# Swapping side chains on a minibinder for the Bantamvirus tail terminator

The starting design is a 67-residue minibinder that lays one strand and two helices against its target, the tail terminator of Bantamvirus.

Target sequence: MSETTRARSDRRLEFLSSLLVTGVAAANYWAVDIDEVTVDHGEHGIVYLSVTLGPLEPCDFEPKAITLGDIEGALNLVKLGEIEFFNPGYRREPTAARMKLLDETDGWDSDYDAWDADCILQIAMFGEIAYG

Starting design: MKYKEKLKFKNKYEFLLIVLLMKLEKLFSFLATNDDDDDDDDRLRRLLFEVRQIIRALYNVFSREKR

In silico complex, binder last:
């Protein structure tokens, strides 16, 4: 397998898909347009591979398809310390340490919450946290 | 057998409802299999978490429209 398309385990795919779907669910306050969704029908059920998202407020951003690769990229940005959070300590943050553990274990040793998924989705969309 | 499919939705409510139905179908299949594997326990935990988040999201959409 190539370096960027190394076969993902079913466990890995399920984790990334869960983050994507949970983020989309949590994002009602900034993204409500849904267009094309790509899914994979696998042994363990449906895996959501991408979701095309558009803004709640007209023209806030261009609609964009967010893929599992984009979710991985967002996790990497957090792990590298590239993401600034607005209100540190106000709520539990997706800190580099927490996201590293989450990403390295595909969520088996650590849980994420809806805020974590929302943050990851925004980073996948914008390279930063823009809402909330 | 694995295969990819492209789906179109009219709005986020329709998307979330379909996702919920698919995850509930998986939950029932999971219970019917009665498999006690540790991986199945973790998949069940994640599935229940996802279902909860989707239901919450649907409730918020419904509540917003009642204003």
């Amino acid at each position: 397998m190539s370096e960027t398309t190394r076969a993902r385990s079913d466990r890995r795919l399920e984790f990334l898909s869960s983050l994507l779907v949970t983020g989309v669910a949590a994002a009602n306050y900034w993204a409500v347009d849904i267009d094309e969704v790509t899914v994979d029908h696998g042994e363990h059920g449906i895996v959501y591979l991408s979701v095309t998202l558009g803004p709640l407020e007209p023209c806030d951003f261009e609609p964009k398809a967010i893929t599992l690769g984009d979710i991985e990229g967002a996790l990497n940005l957090v792990k590298l310390g590239e993401i600034e959070f607005f209100n540190p300590g106000y709520r539990r943050e997706p800190t580099a340490a927490r996201m590293k553990l989450l990403d390295e274990t595909d969520g088996w040793d650590s849980d994420y919450d809806a805020w974590d998924a929302d943050c990851i989705l925004q980073i996948a969309m914008f390279g930063e946290i823009a809402y909330g | 057998m694995k295969y990819k499919e492209k789906l179109k939705f009219k709005n986020k409510y329709e998307f979330l409802l379909i996702v919920l139905l698919m995850k509930l179908e998986k939950l029932f299949s999971f219970l019917a299999t009665n498999d006690d594997d540790d991986d199945d326990d973790d998949r069940l935990r994640r599935l229940l978490f996802e279902v909860r988040q989707i239901i919450r999201a649907l409730y918020n959409v419904f509540s917003r429209e009642k204003r």

The binder's strand pairs with the target's backbone at V37, V39 and H41. Helix 1 covers a nonpolar patch around target V24, I34 and Y48, while helix 2 runs from target W108 past target S18 and T22. All structures and binding outcomes here are computed, and none has been measured.

Each candidate is built on the baseline, the best design so far, and compared with it. Residues belong to the binder unless marked as the target's.

## Candidate 1

Are F15Y, R46N and A57R worth making?

Result: Probably not; binding is predicted to fall sharply, and the baseline stays.

In the baseline, F15 sits among target V24, I34, V37 and Y48, R46 hydrogen-bonds to the backbone of target D106, and A57 rests against target A25. The candidate has no reliable pose. A buried hydroxyl, a shorter reach or crowding could each be responsible.

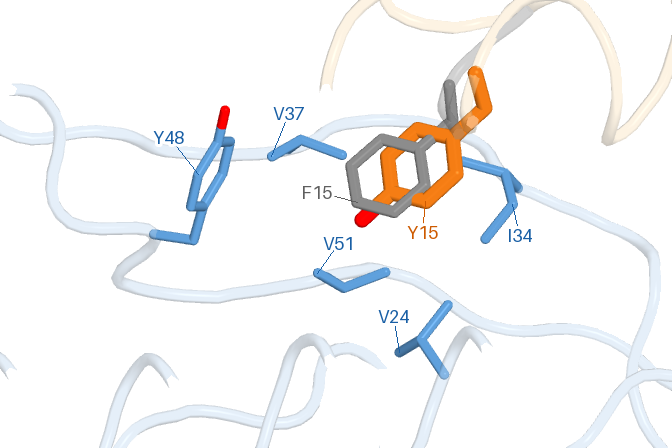
F15Y, overlaid on the earlier pose, with the old side chain gray, the new one orange and target V24, I34, V37 and Y48 blue. Each close-up shows one of several predicted models, with close polar atoms joined by dashes; only those that persist from model to model count as bonds in the text.

## Candidate 2

Do K4E, K12R, V19A and D39S improve binding?

Result: No, predicted binding is much worse, so the swaps are dropped.

Beforehand, K4 touches target L49, V19 target Y48 and D39 target W108, while K12 hydrogen-bonds to target V24, N28 and A31. The candidate cannot be placed with confidence, so no single swap can be blamed.

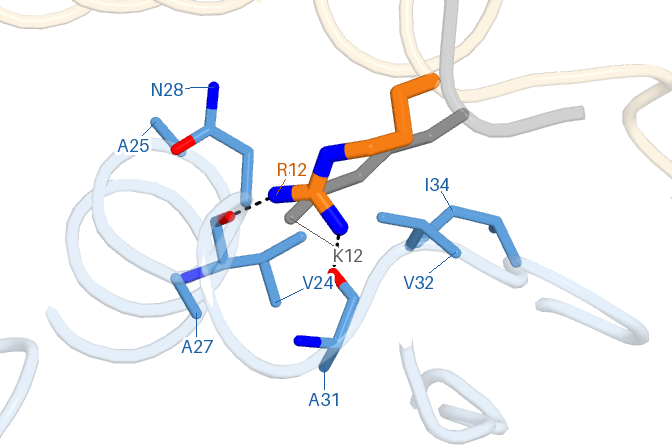
K12R beside target V24, N28, A31, V32 and I34.

## Candidate 3

Do R45N, F49Y and A57Y leave the target more firmly bound?

Result: No, far less firmly in the prediction. The baseline stands.

R45 has no steady partner, F49 lies against target T22, Y112 and D113, and A57 meets target A25. The tyrosines may fit poorly at these contact sites, but no dependable pose confirms this.

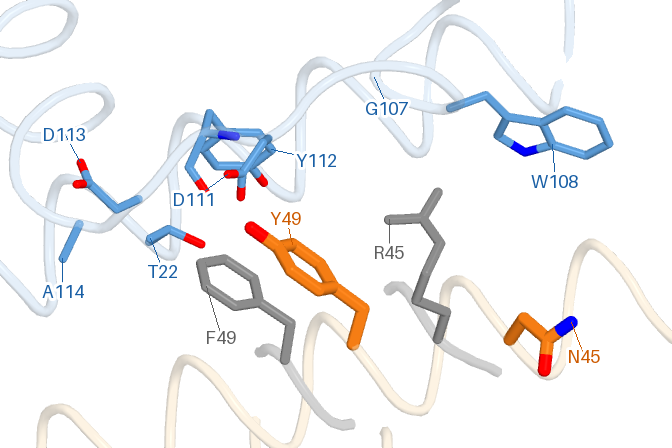
F49Y and R45N near target T22, W108, Y112 and D113.

## Candidate 4

Is D42H worth making?

Result: Probably, yes. A gain in binding is predicted, and this becomes the baseline.

Like the aspartate, H42 leans on target W108, but it adds a hydrogen bond to the backbone of target G107. Nearby, R46 now touches target W108, and D39 trades packing for a hydrogen bond with that residue. Histidine can donate a hydrogen bond where a charged aspartate cannot, which may suit this loop.

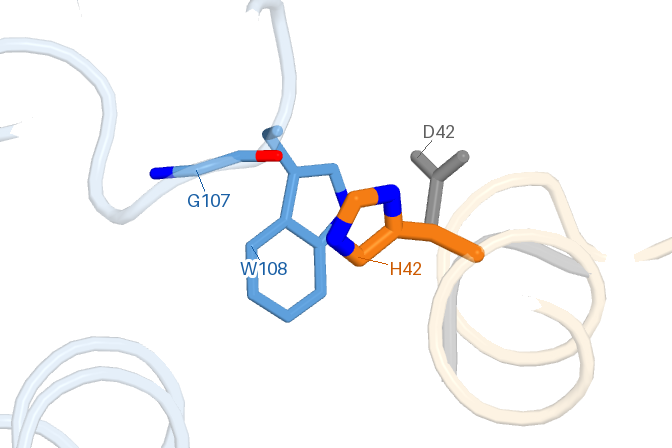
D42H with target G107 and W108.

## Candidate 5

Do L7I, K12M and K26S improve binding?

Result: Yes, predicted binding improves, and all three carry forward.

I7 keeps the leucine's contacts with target V37 and V39, while S26 only grazes target H44, where the lysine rested. M12 still nestles among target V24, N28, V32 and I34, exchanging the lysine's hydrogen bonds for a backbone bond to target V32. F9 also gains a backbone bond to target D35. An uncharged residue at position 12 plausibly suits this largely nonpolar pocket, though that swap is not isolated.

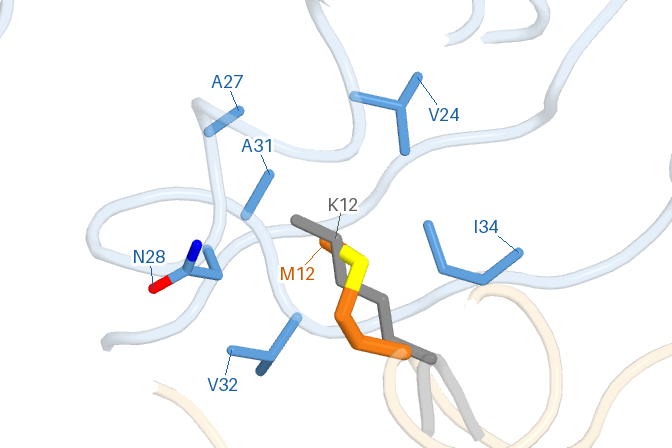
K12M among target V24, N28, V32 and I34.

## Candidate 6

Is the target held more firmly with K10E, M12I and D39E?

Result: No, about as firmly, as modelled. The baseline is kept.

Position 10 still skims target I34, and position 39 still meets target W108. I12 retains the methionine's contacts except target V24, suggesting that the pocket accepts another aliphatic side chain.

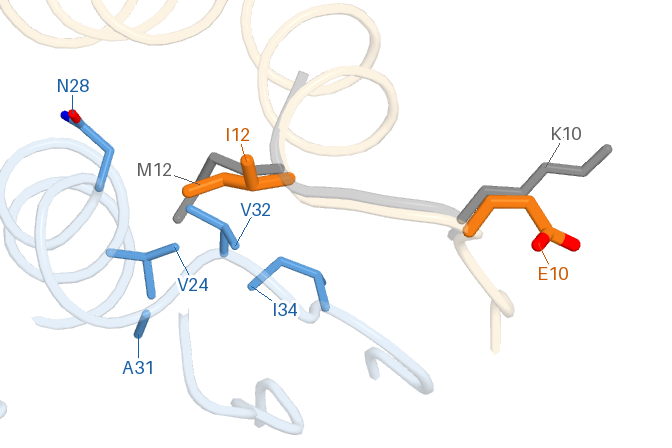
M12I and K10E near target V24, N28, V32 and I34.

## Candidate 7

Would E50A be worthwhile?

Result: Probably not; a large loss of binding is predicted, so E50 stays.

E50 lies against target S18 and hydrogen-bonds to it. Alanine's short side chain cannot make that bond, and no reliable pose remains. As this is the only swap, the glutamate appears to be an anchor.

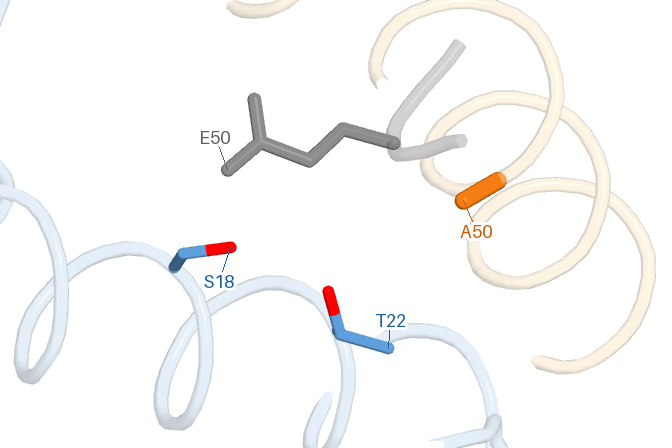
E50A, overlaid on the earlier pose, with target S18 and T22.

## Candidate 8

Do M12K, V19T, K23T and R46M improve binding?

Result: No, computed binding is much weaker, and none is kept.

K12 regains its earlier hydrogen bonds, but the backbone pairings with target V32 and D35 disappear. T19 adds a hydrogen bond to target Y48, while T23 loses a faint contact there. M46 still touches target F15 but lacks the arginine's contacts with target S18 and D106. The changes at positions 12 and 46 are plausible causes, but cannot be separated from the rest.

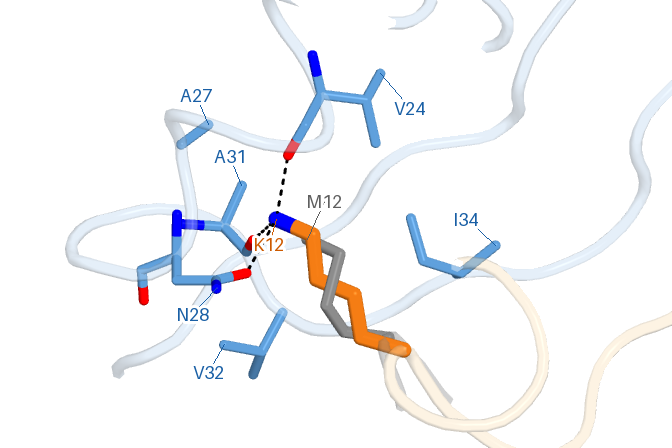
M12K among target V24, N28, A31, V32 and I34.

## Candidate 9

Does L24E give a firmer hold than the baseline?

Result: No, a weaker hold is predicted, so L24 remains.

Neither side chain makes steady contact with the target, although M12 loses its backbone bond to target V32. Direct contacts do not explain the result; the new charge may disturb how helix 1 sits.

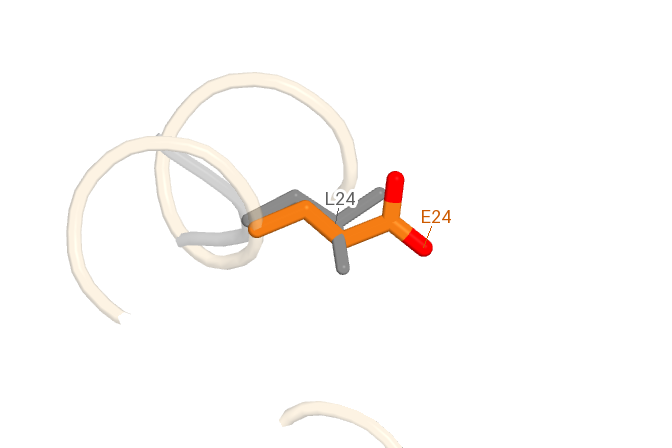
L24E, with no target residue near enough to draw.

## Candidate 10

Are K4I, I7W, F30I and H42K worth making?

Result: Probably, yes. Stronger binding is predicted, making this the baseline.

I4 adds target D40 to its contact with target L49. W7 preserves the strand pairing and extends its larger ring to target I46, while position 30 stays out of contact. K42 still lies against target W108, now hydrogen-bonding to its backbone and forming a salt bridge with target D109. S26 also gains a bond to the backbone of target H44. Wider packing and charge pairing may both contribute.

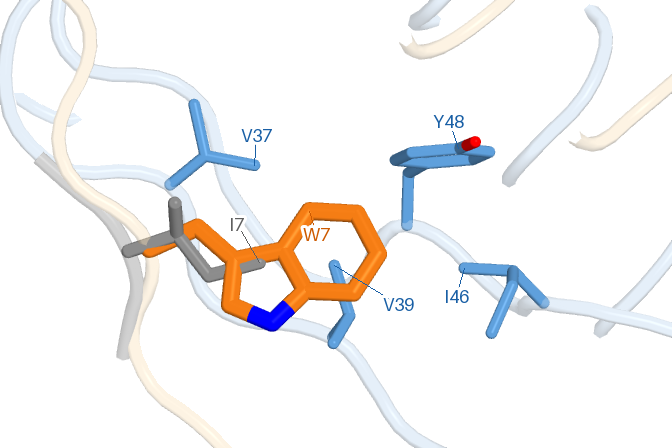
I7W with target V37, V39, I46 and Y48.

## Candidate 11

Do K2H, K23Q and K42H improve binding?

Result: No, they make predicted binding far worse. The baseline holds.

The binder shifts, and none of the new residues has a steady partner. Gone are K2's contact with target D40, K23's light touch on target I46 and Y48, and K42's grip on target W108 and D109. F9 also parts from target I34 and D35. Losing the salt bridge may matter, although earlier baselines accommodate H42.

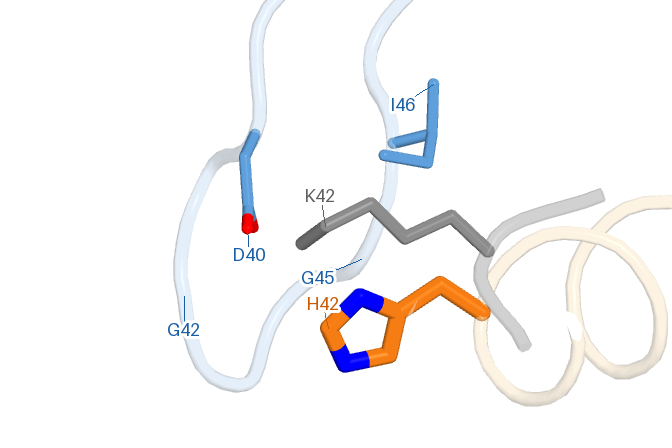
K42H, with the old binder overlaid on the new pose, and target D40, G42, G45 and I46.

## Candidate 12

Do E5R, M12F, Q53Y and I54V secure the target more firmly?

Result: No, a much looser hold is expected, and the candidate is set aside.

In the baseline, E5 hydrogen-bonds to target V39 and H41, M12 occupies its pocket, and Q53 and I54 just brush target A25. A rigid phenylalanine might crowd the pocket, but without a trustworthy pose the cause stays open.

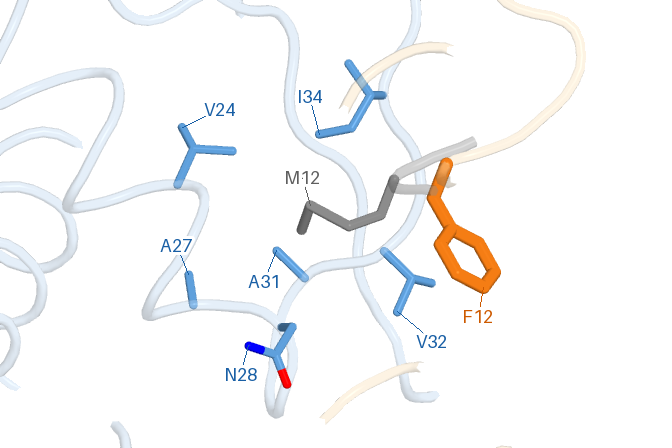
M12F, overlaid on the earlier pose, with target V24, N28, V32 and I34.

## Candidate 13

Is K2H worth making on its own?

Result: Not for binding; little change is expected, and K2 stays.

H2 keeps the contact with target D40 and adds a hydrogen bond to it, while S26 loses its bond to target H44. This suggests that candidate 11's decline involves K23Q, K42H or the combination of swaps.

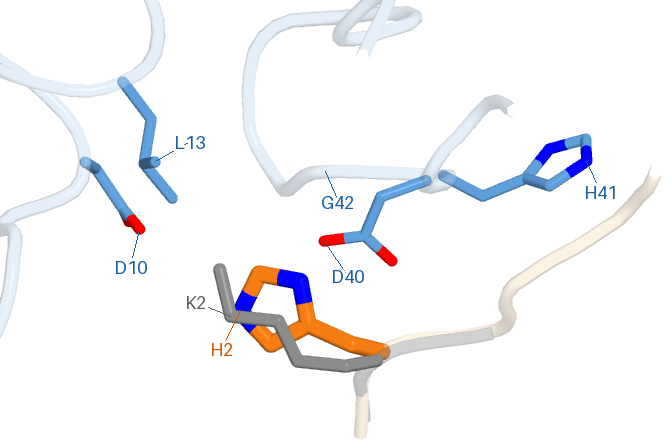
K2H near target D10, D40 and H41.

## Candidate 14

Does M22L improve binding?

Result: No, it is predicted to be roughly neutral. The baseline is unchanged.

M22 rests on target I46, whereas L22 only skims target I46 and Y48. Either nonpolar side chain seems adequate here.

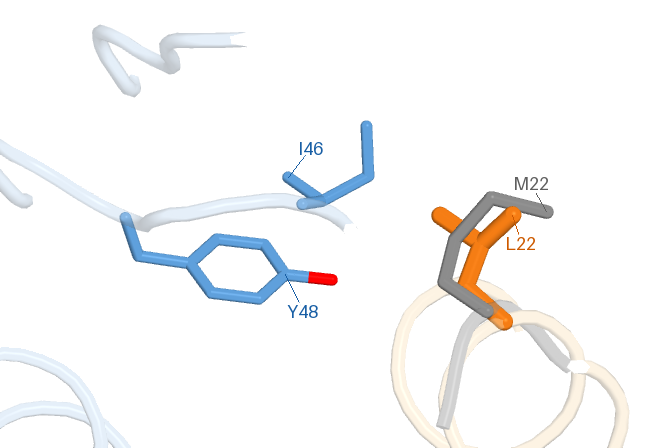
M22L beside target I46 and Y48.

## Candidate 15

Is the target bound more firmly with K2R, K6R, R45I and N60Q?

Result: No, about as firmly in the prediction, so these are not adopted.

Where the lysines simply touched the target, R2 forms salt bridges with target D10 and D40, and R6 with target E36. Q60 turns a faint contact with target N28 into a hydrogen bond, and position 45 remains unengaged. However, Y3 loses its pairing with target H41 and I4 leaves target D40, perhaps cancelling the gains.

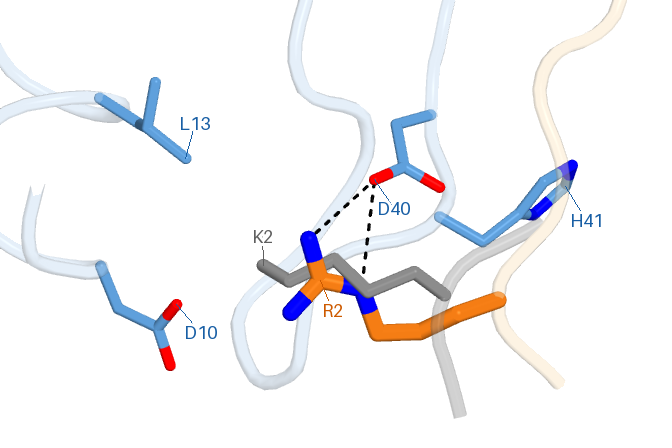
K2R near target D10, D40 and H41.

## Candidate 16

Would K2V, Y3F, E5A and E50R be worthwhile?

Result: Probably not; predicted binding drops steeply, and the baseline stays.

Before the swaps, K2, Y3 and E5 line target V39 to H41, and E50 engages target S18 and T22. No credible pose emerges afterwards. Losing the glutamate could suffice, as E50A suggests, but the other swaps may contribute.

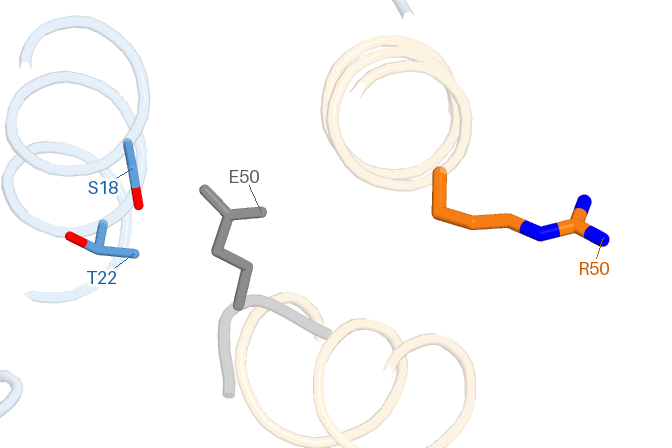
E50R, overlaid on the earlier pose, with target S18 and T22.

## The best design

Candidate 10 is the best overall, with a confidently modelled interface and far better predicted binding than the start. It accumulates the changes from candidates 4, 5 and 10, which net out to K4I, L7W, K12M, K26S, F30I and D42K.

Final design: MKYIEKWKFKNMYEFLLIVLLMKLESLFSILATNDDDDDDDKRLRRLLFEVRQIIRALYNVFSREKR

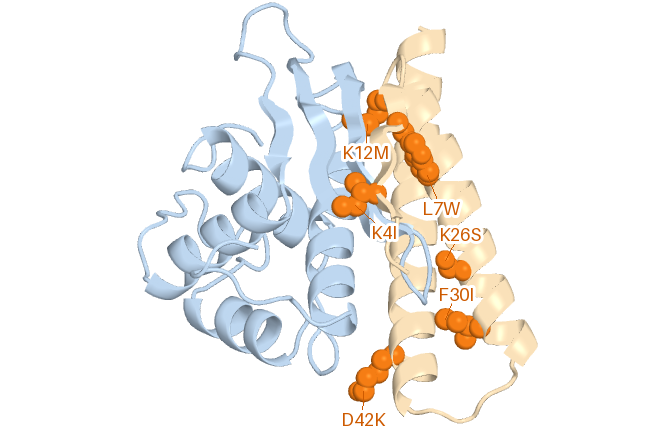
The final complex, with the target pale blue, the binder pale orange and side chains that differ from the start as orange spheres.

## What this target wants

The predictions favor a strand whose positions 3, 5, 7 and 9 pair with the backbone of target H41, V39, V37 and D35, with a nonpolar side chain such as tryptophan at 7. On helix 1, they favor methionine or isoleucine at 12, alongside F15, over target V24 and I34.

On helix 2, the clearest evidence supports glutamate at 50, facing target S18, and a hydrogen-bond donor at 42, beside target W108. Lysine there also reaches target D109. The best design retains R46, F49 and a small A57, though these, like positions 7, 12 and 15, are tested only in groups.

The predictions argue against replacing E50 or putting glutamate at 24, even though that position lies outside the interface. More tentatively, they disfavor charged or aromatic residues at 12 and bulky ones at 57. Extra salt bridges bring no predicted gain in the candidate that also loses strand pairing.